Biochemist: The target is a DUF501 domain-containing protein from Hydrogenothermaceae, possibly a single domain of it: MIYDLGYIIYSRVNKQKQPNPTRYWLYDKKLDRLISKLEEKGEIKKISQIITEDEKIFNQMLNLHKKDIENRKRFVAENPDLPEVFKKALLDETVGIGGIKNYWEKPFKVKCLHLWTAYHLANKEFENFIGEYVLEKIKNLKD

The starting minibinder is: QLSFEEIKEIVKNDFKKAIDDGDEEKVEELTEKYVDEYEGPIFHAVQYIKTNALTSKEVDEYIDNL

A model of the two together, with the target as the first chain:
């Protein structure tokens, strides 16, 4: 299951709204476990190196961060009554998908394979190299 | 250098204290800090704790099973 949580979430503890940098979230127990096994095998670092060393792939991944920032800007424009602290957080262009700061830096900041797989599966606009790589590797795993 | 198990313990105790105190600003602060510092299971876990509003007991169980 991939859920679209939007850019604002509710805290269940005090019902307070909070900004959300991770719009799409994976809630599939089996897939989550398989992805975690890939992370345990060091795949985050391998994928980061592949992306860093291929300028075409790096720019494709960079553009996904930029697309999400544009979506957040549009969300803020459509919701002018949002508290100022939420607008400030959502309009911060130094923060990309998943709350990843300074996403243009090398080596490429993968941070989490679940993150990119969730985006890959949730929305055609966010289909990406990491999601493709992860799903191909999972086809070859035995549980 | 901290081991993965030592990192888990630090992160777990920080979130449990913030949650027990009802300090949502601290939860947000810890999330930003640890998302920036870590990758893999810690990066994923700190966002899960926030997004799903885990209780202190749920944080304890979740982190211990990473």
């Amino acid at each position: 299951m991939i859920y679209d949580l939007g850019y604002i979430i509710y805290s269940r503890v005090n019902k307070q709204k909070q900004p959300n940098p991770t719009r799409y979230w994976l809630y599939d127990k089996k897939l989550d476990r398989l992805i975690s096994k890939l992370e345990e095998k060091g795949e985050i670092k391998k994928i980061s190196q592949i992306i860093t060393e291929d300028e075409k792939i790096f720019n494709q991944m960079l553009n996904l961060h930029k697309k999400d920032i544009e979506n957040r800007k549009r969300f803020v424009a459509e919701n002018p009554d949002l508290p100022e602290v939420f607008k400030k957080a959502l309009l911060d262009e130094t923060v990309g998908i998943g709350g990843i700061k300074n996403y243009w830096e090398k080596p490429f900041k993968v941070k989490c394979l679940h993150l990119w797989t969730a985006y890959h599966l949730a929305n055609k606009e966010f289909e990406n190299f990491i999601g493709e790589y992860v799903l191909e590797k999972i086809k070859n795993l035995k549980d | 250098q901290l081991s993965f198990e030592e990192i888990k313990e630090i992160v777990k105790n920080d979130f449990k204290k913030a949650i027990d105190d009802g300090d949502e600003e601290k939860v947000e602060e810890l999330t930003e800090k640890y998302v920036d510092e870590y990758e893999g299971p810690i990066f994923h876990a700190v966002q899960y704790i926030k997004t799903n509003a885990l209780t202190s007991k749920e944080v304890d169980e979740y982190i211990d099973n990473l």

Structural biologist: All the structures and binding outcomes here are computed, not measured.

Biochemist: The binder's Lys50, in helix 3, rests against the target's Ile9 and hydrogen-bonds to the backbone of Pro19. With Lys50Arg, would you predict a stronger or weaker binder?

Structural biologist: Stronger, in the prediction, so this design becomes the current lead. Arginine keeps those contacts and adds a hydrogen bond to the target's Asn20. Its broad guanidinium group probably reaches polar partners here more easily than lysine's amine does.

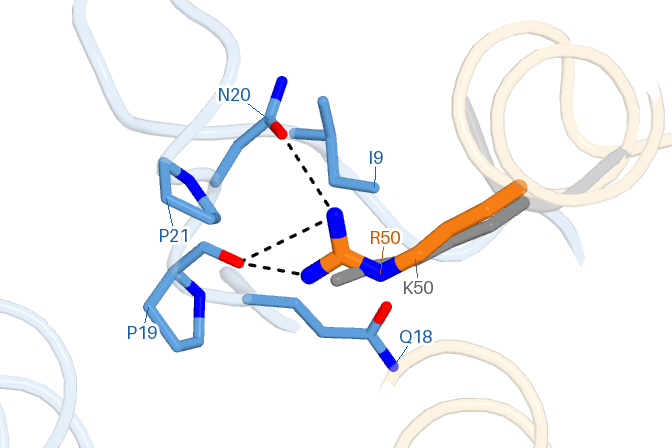
Lys50Arg near the target's Ile9, Pro19 and Asn20, with the old side chain gray, the new one orange and target residues blue. Throughout, dashed lines are the polar contacts of just the one model drawn; only those that persist from model to model count as bonds in the text.

Biochemist: Val35, in the binder's helix 2, lies against the target's Gly99, and its backbone hydrogen-bonds to Lys111. Is Val35Ile a predicted upgrade or downgrade?

Structural biologist: A downgrade. Isoleucine keeps the same contacts, but the binder's Arg50 loses its bond to the target's Asn20. The extra methyl group may nudge the binder out of position.

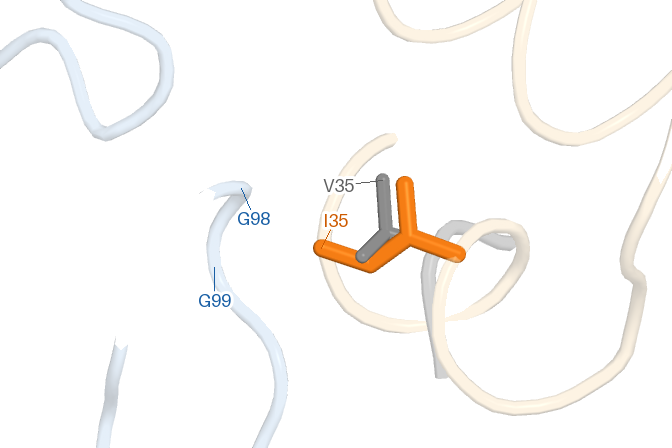
Val35Ile beside the target's Gly98 and Gly99.

Biochemist: Also in helix 2, Glu24 sits against the target's Ser11. How would you tag Glu24Pro for predicted binding: better, worse or tie?

Structural biologist: Worse, by a long way. Proline leaves Ser11 and only grazes the target's Asn14 and Gln16. The binder's Arg50 shifts from the target's Ile9 to Gln18, and its Ala53 picks up Ser11. Proline lacks a backbone amide hydrogen and glutamate's reach, so it probably disturbs both the helix and its seating.

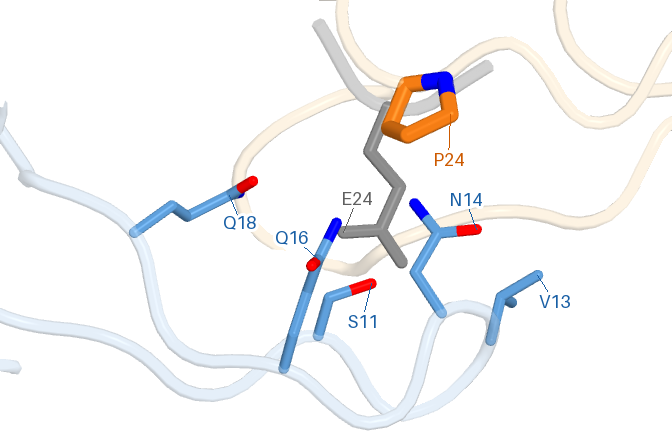
Glu24Pro with the target's Ser11, Asn14, Gln16 and Gln18.

Biochemist: Asn52, in the binder's helix 3, leans on the target's Tyr27 and hydrogen-bonds to it. Does Asn52Asp make the modelled binder stickier?

Structural biologist: No, it is predicted to be much less sticky. The hydrogen bond survives, but the packing on Tyr27 goes, as does the binder's Arg50 bond to the target's Asn20. Aspartate is about the same size, so the likely problem is a charge that is costly to shield from water beside the ring.

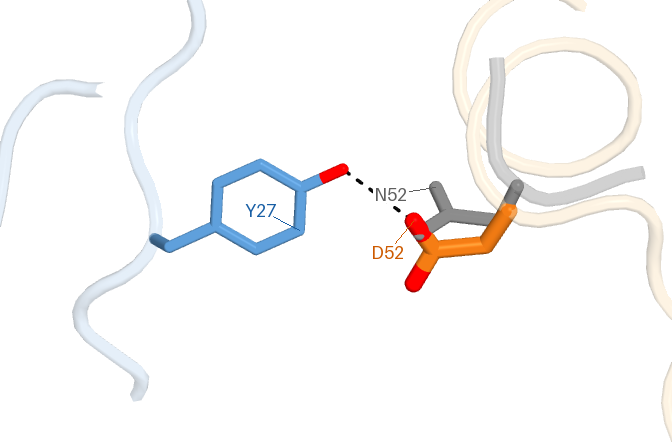
Asn52Asp next to the target's Tyr27.

Biochemist: Asp36, in helix 2 of the binder, hydrogen-bonds through its backbone to the target's Lys111. How does Asp36Trp change predicted binding?

Structural biologist: It erodes it severely. The design has no reliable docked position, so there are no new contacts to read. My inference is that a bulky, uncharged indole is a poor substitute for an acid near the target's lysines.

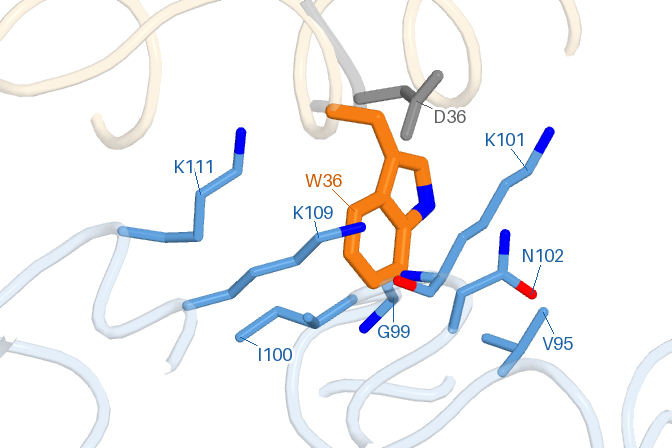
Asp36Trp, overlaid on the current lead's pose, near the target's Lys101, Lys109 and Lys111.

Biochemist: Pro41, at the start of the binder's helix 3, only brushes the target's Glu39. Would Pro41Gly be expected to bind more strongly or more weakly?

Structural biologist: Far more weakly, by the prediction. Glycine brushes Glu39 too, but the binder's Phe43 loses the target's Ile100, and Arg50 loses Ile9 and Asn20, although Tyr48 gains Tyr27. Changes that widespread suggest that the rigid proline sets up helix 3 and flexible glycine lets it drift.

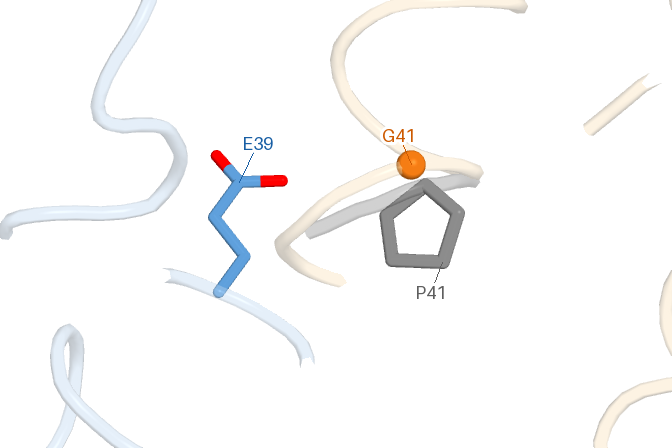
Pro41Gly near the target's Glu39.

Biochemist: Just before it, the binder's loop residue Gly40 forms a backbone-to-backbone hydrogen bond with the target's Lys111. Is Gly40Lys an upgrade or a downgrade in the models?

Structural biologist: A large downgrade, with no trustworthy pose for the complex. Glycine lets backbones approach closely and can bend in ways other residues resist. Lysine probably spoils that fit, and it also brings a positive charge toward Lys111.

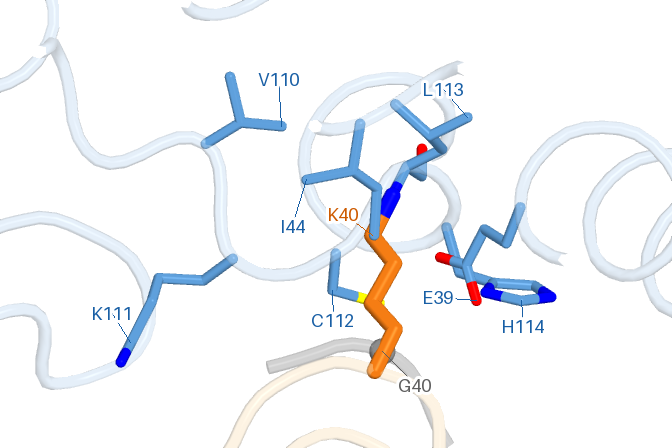
Gly40Lys, overlaid on the current lead's pose, near the target's Lys111, Cys112 and His114.

Biochemist: Ala53, in the binder's loop after helix 3, nestles against the target's Arg12. Is Ala53Lys predicted to be better, worse or a tie?

Structural biologist: Much worse. The prediction cannot place this binder with confidence. A long, positive side chain probably crowds and repels Arg12, where alanine's methyl group fits easily.

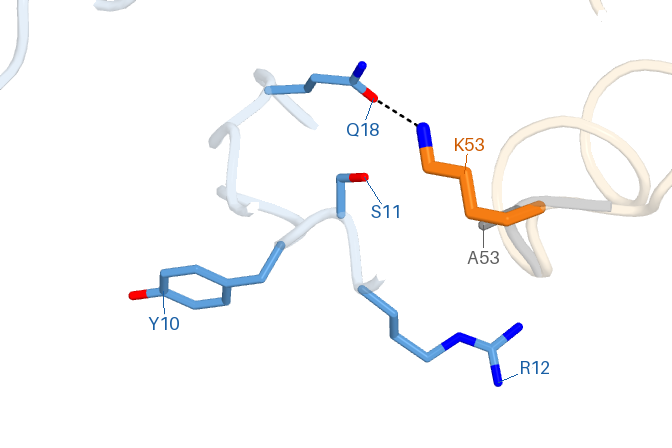
Ala53Lys near the target's Ser11, Arg12 and Gln18.

Biochemist: Glu58, in the binder's helix 4, has no consistent contact with the target. Is Glu58Ile expected to make it stickier?

Structural biologist: No, far less sticky in the prediction, and again the docking is uncertain. The contacts don't explain this. Glutamate might support the binder's own fold or attract the target's Arg12 from a distance, but both are guesses.

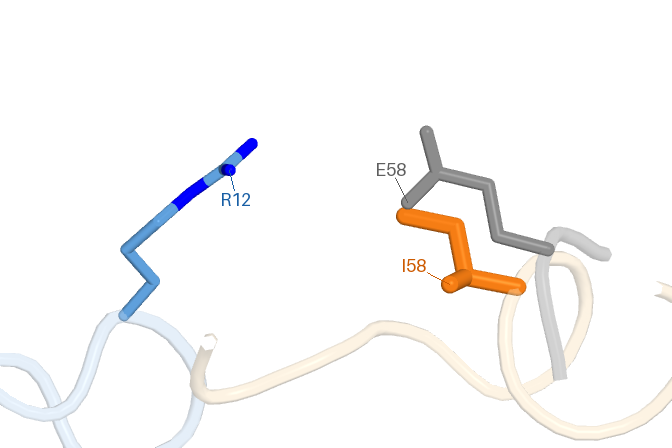
Glu58Ile and the target's Arg12.

Biochemist: Back to the binder's Val35, against the target's Gly99 and backbone-bonded to Lys111. What does Val35Leu do to computed binding?

Structural biologist: It erodes it badly. The backbone bond holds, but leucine loses Gly99, and the binder's Arg50 gives up the target's Asn20 while gaining Pro21. Isoleucine, branched close to the backbone like valine, keeps Gly99 and costs less. The site seems to suit valine's small size and shape.

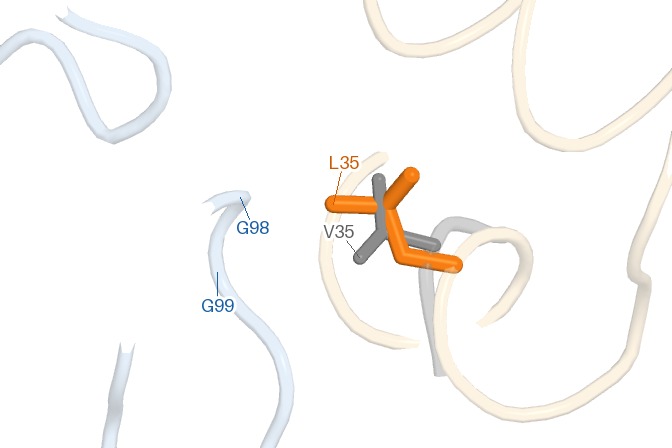
Val35Leu beside the target's Gly98 and Gly99.

Biochemist: Thr51, in the binder's helix 3, makes only glancing contact with the target's Leu5, Ile9, Asn20 and Tyr27. Does Thr51Ile give a stronger or weaker predicted binder?

Structural biologist: Stronger, and it becomes the current lead, with Arg50 carried along. Isoleucine settles against the target's Leu5 and Trp25, probably filling a hydrophobic patch that the smaller, polar threonine leaves open. The binder's Arg50 loses Asn20 here too, so that hydrogen bond seems dispensable, and its loss alone is unlikely to explain the earlier setbacks.

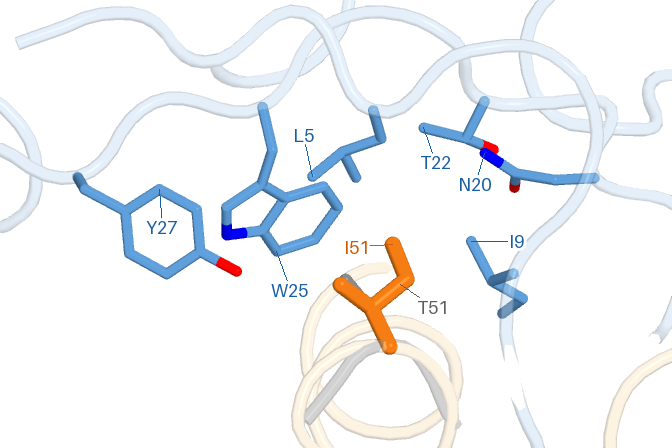
Thr51Ile among the target's Leu5, Ile9, Thr22, Trp25 and Tyr27.

Biochemist: On the same helix, Tyr48 rests on the target's Trp25. Would you call Tyr48His a predicted upgrade or downgrade?

Structural biologist: An upgrade, so His48 joins Arg50 and Ile51 in the current lead. Histidine rests on Trp25 as well, so the contacts don't show why it helps. Perhaps the smaller ring fits more comfortably while still offering a flat face to the tryptophan.

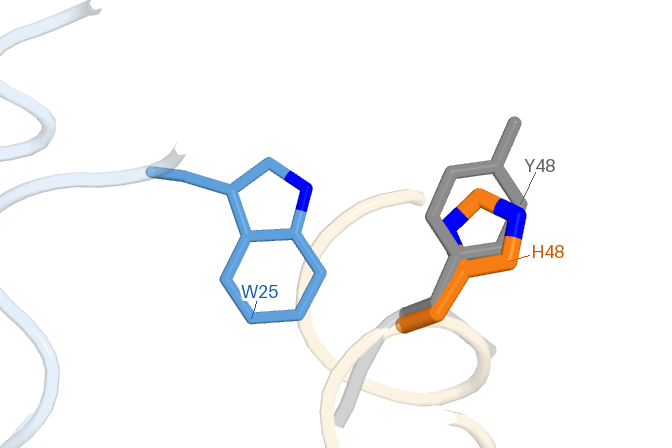
Tyr48His against the target's Trp25.

Biochemist: The backbone of the binder's loop residue Leu54 hydrogen-bonds to the target's Arg12. Better, worse or tie for Leu54Val in the predictions?

Structural biologist: Worse. Valine loses that bond and only skims Arg12, and the binder's Ala53 comes off Arg12 too. Arg50 regains the target's Asn20, but that doesn't compensate. Branching next to the backbone probably reshapes the loop that holds the arginine.

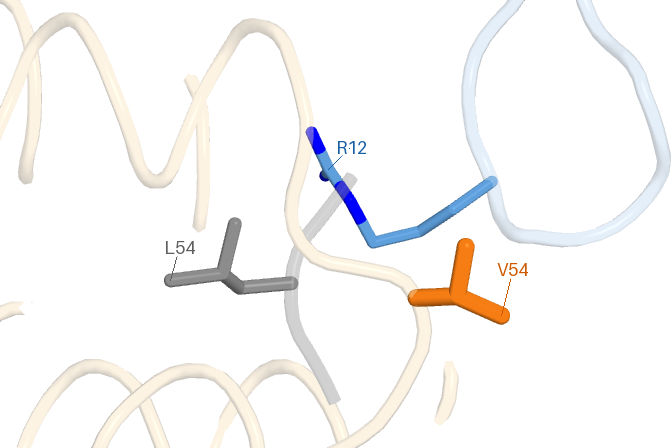
Leu54Val near the target's Arg12.

Biochemist: Glu28, in the binder's helix 2, lies against the target's Gln18. Does Glu28Ala make the computed binder stickier?

Structural biologist: No, it is predicted to be about equally sticky, so the current lead stays. Alanine makes no lasting target contact, while the binder's His44 gains a hydrogen bond to the target's Asp32. Either the Gln18 contact is worth little or the new bond offsets its loss.

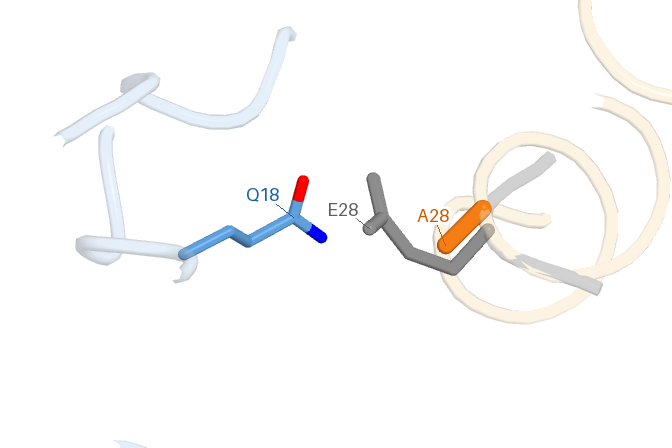
Glu28Ala near the target's Gln18.

Biochemist: Glu37, at the end of that helix, hardly reaches the target's Lys111. Briefly, how does Glu37Val change predicted binding?

Structural biologist: It leaves it about as is, and the swap isn't kept. Valine is just as peripheral, and the bond from the binder's His44 to the target's Asp32 appears again without a clear benefit. This side chain probably contributes little to the interface.

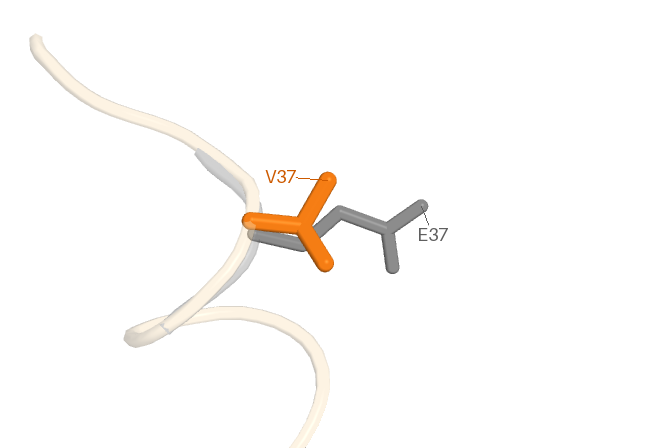
Glu37Val, with no target residue close enough to be drawn.

Biochemist: Back to the binder's Asp36 and its backbone bond to the target's Lys111. Would Asp36Glu be a stronger or weaker binder in the models?

Structural biologist: Neither; it is comparable, and the current lead keeps aspartate. Glutamate preserves the backbone bond and the negative charge. Set beside the tryptophan result, that suggests the position tolerates a little extra length, but not a large hydrophobic ring in place of the acid.

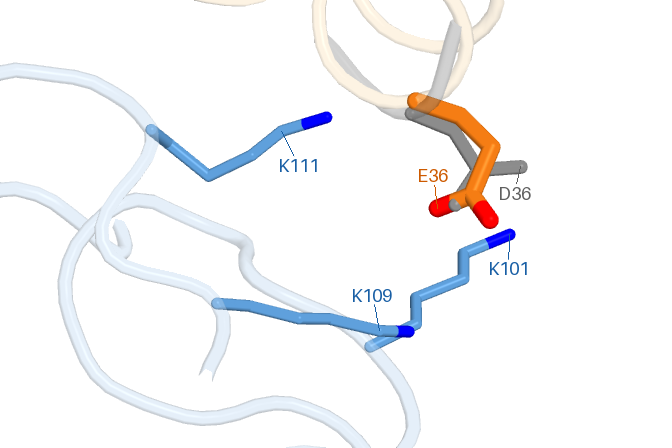
Asp36Glu near the target's Lys101, Lys109 and Lys111.

Biochemist: Which design is best overall?

Structural biologist: The one carrying Tyr48His + Lys50Arg + Thr51Ile. It has a confidently modelled interface and is predicted to bind far better than the start. Its sequence is: QLSFEEIKEIVKNDFKKAIDDGDEEKVEELTEKYVDEYEGPIFHAVQHIRINALTSKEVDEYIDNL

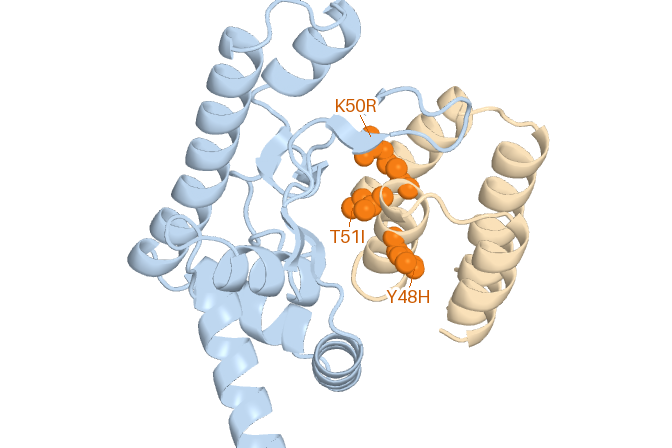
The whole final complex, with the target pale blue, the binder pale orange and the side chains that differ from the start as orange spheres.

Biochemist: So what does this target want from a binder?

Structural biologist: The predictions favor a well-fitted helix 3, where all the gains lie. That means hydrophobic Ile51 against the target's Leu5, Thr22 and Trp25, the compact His48 ring on Trp25, long Arg50 reaching Ile9 and the Pro19 backbone, and neutral Asn52 on Tyr27. The binder's Phe43, His44 and Gln47 are untested by swaps, but the phenylalanine covers the target's Ile100, Lys111, Cys112 and Leu115, and the other two flank Trp25.

On one side, the target's Lys111 is held largely by the binder's backbone. There the models favor small Val35, an acid at 36, Gly40 and rigid Pro41. On the other side, the target's Arg12 is met by the binder's Glu24, which forms a salt bridge in the final model, by small Ala53 and by the Leu54 backbone. Binder positions 28 and 37 look more forgiving.

The predictions argue against extra bulk at binder position 35, tryptophan at 36, lysine at 40 or 53, and a negative charge at 52. They also disfavor swaps likely to reshape the backbone, such as proline at 24, glycine at 41 or valine at 54. Glu58 is worth keeping too, since a residue can matter without any steady contact with the target.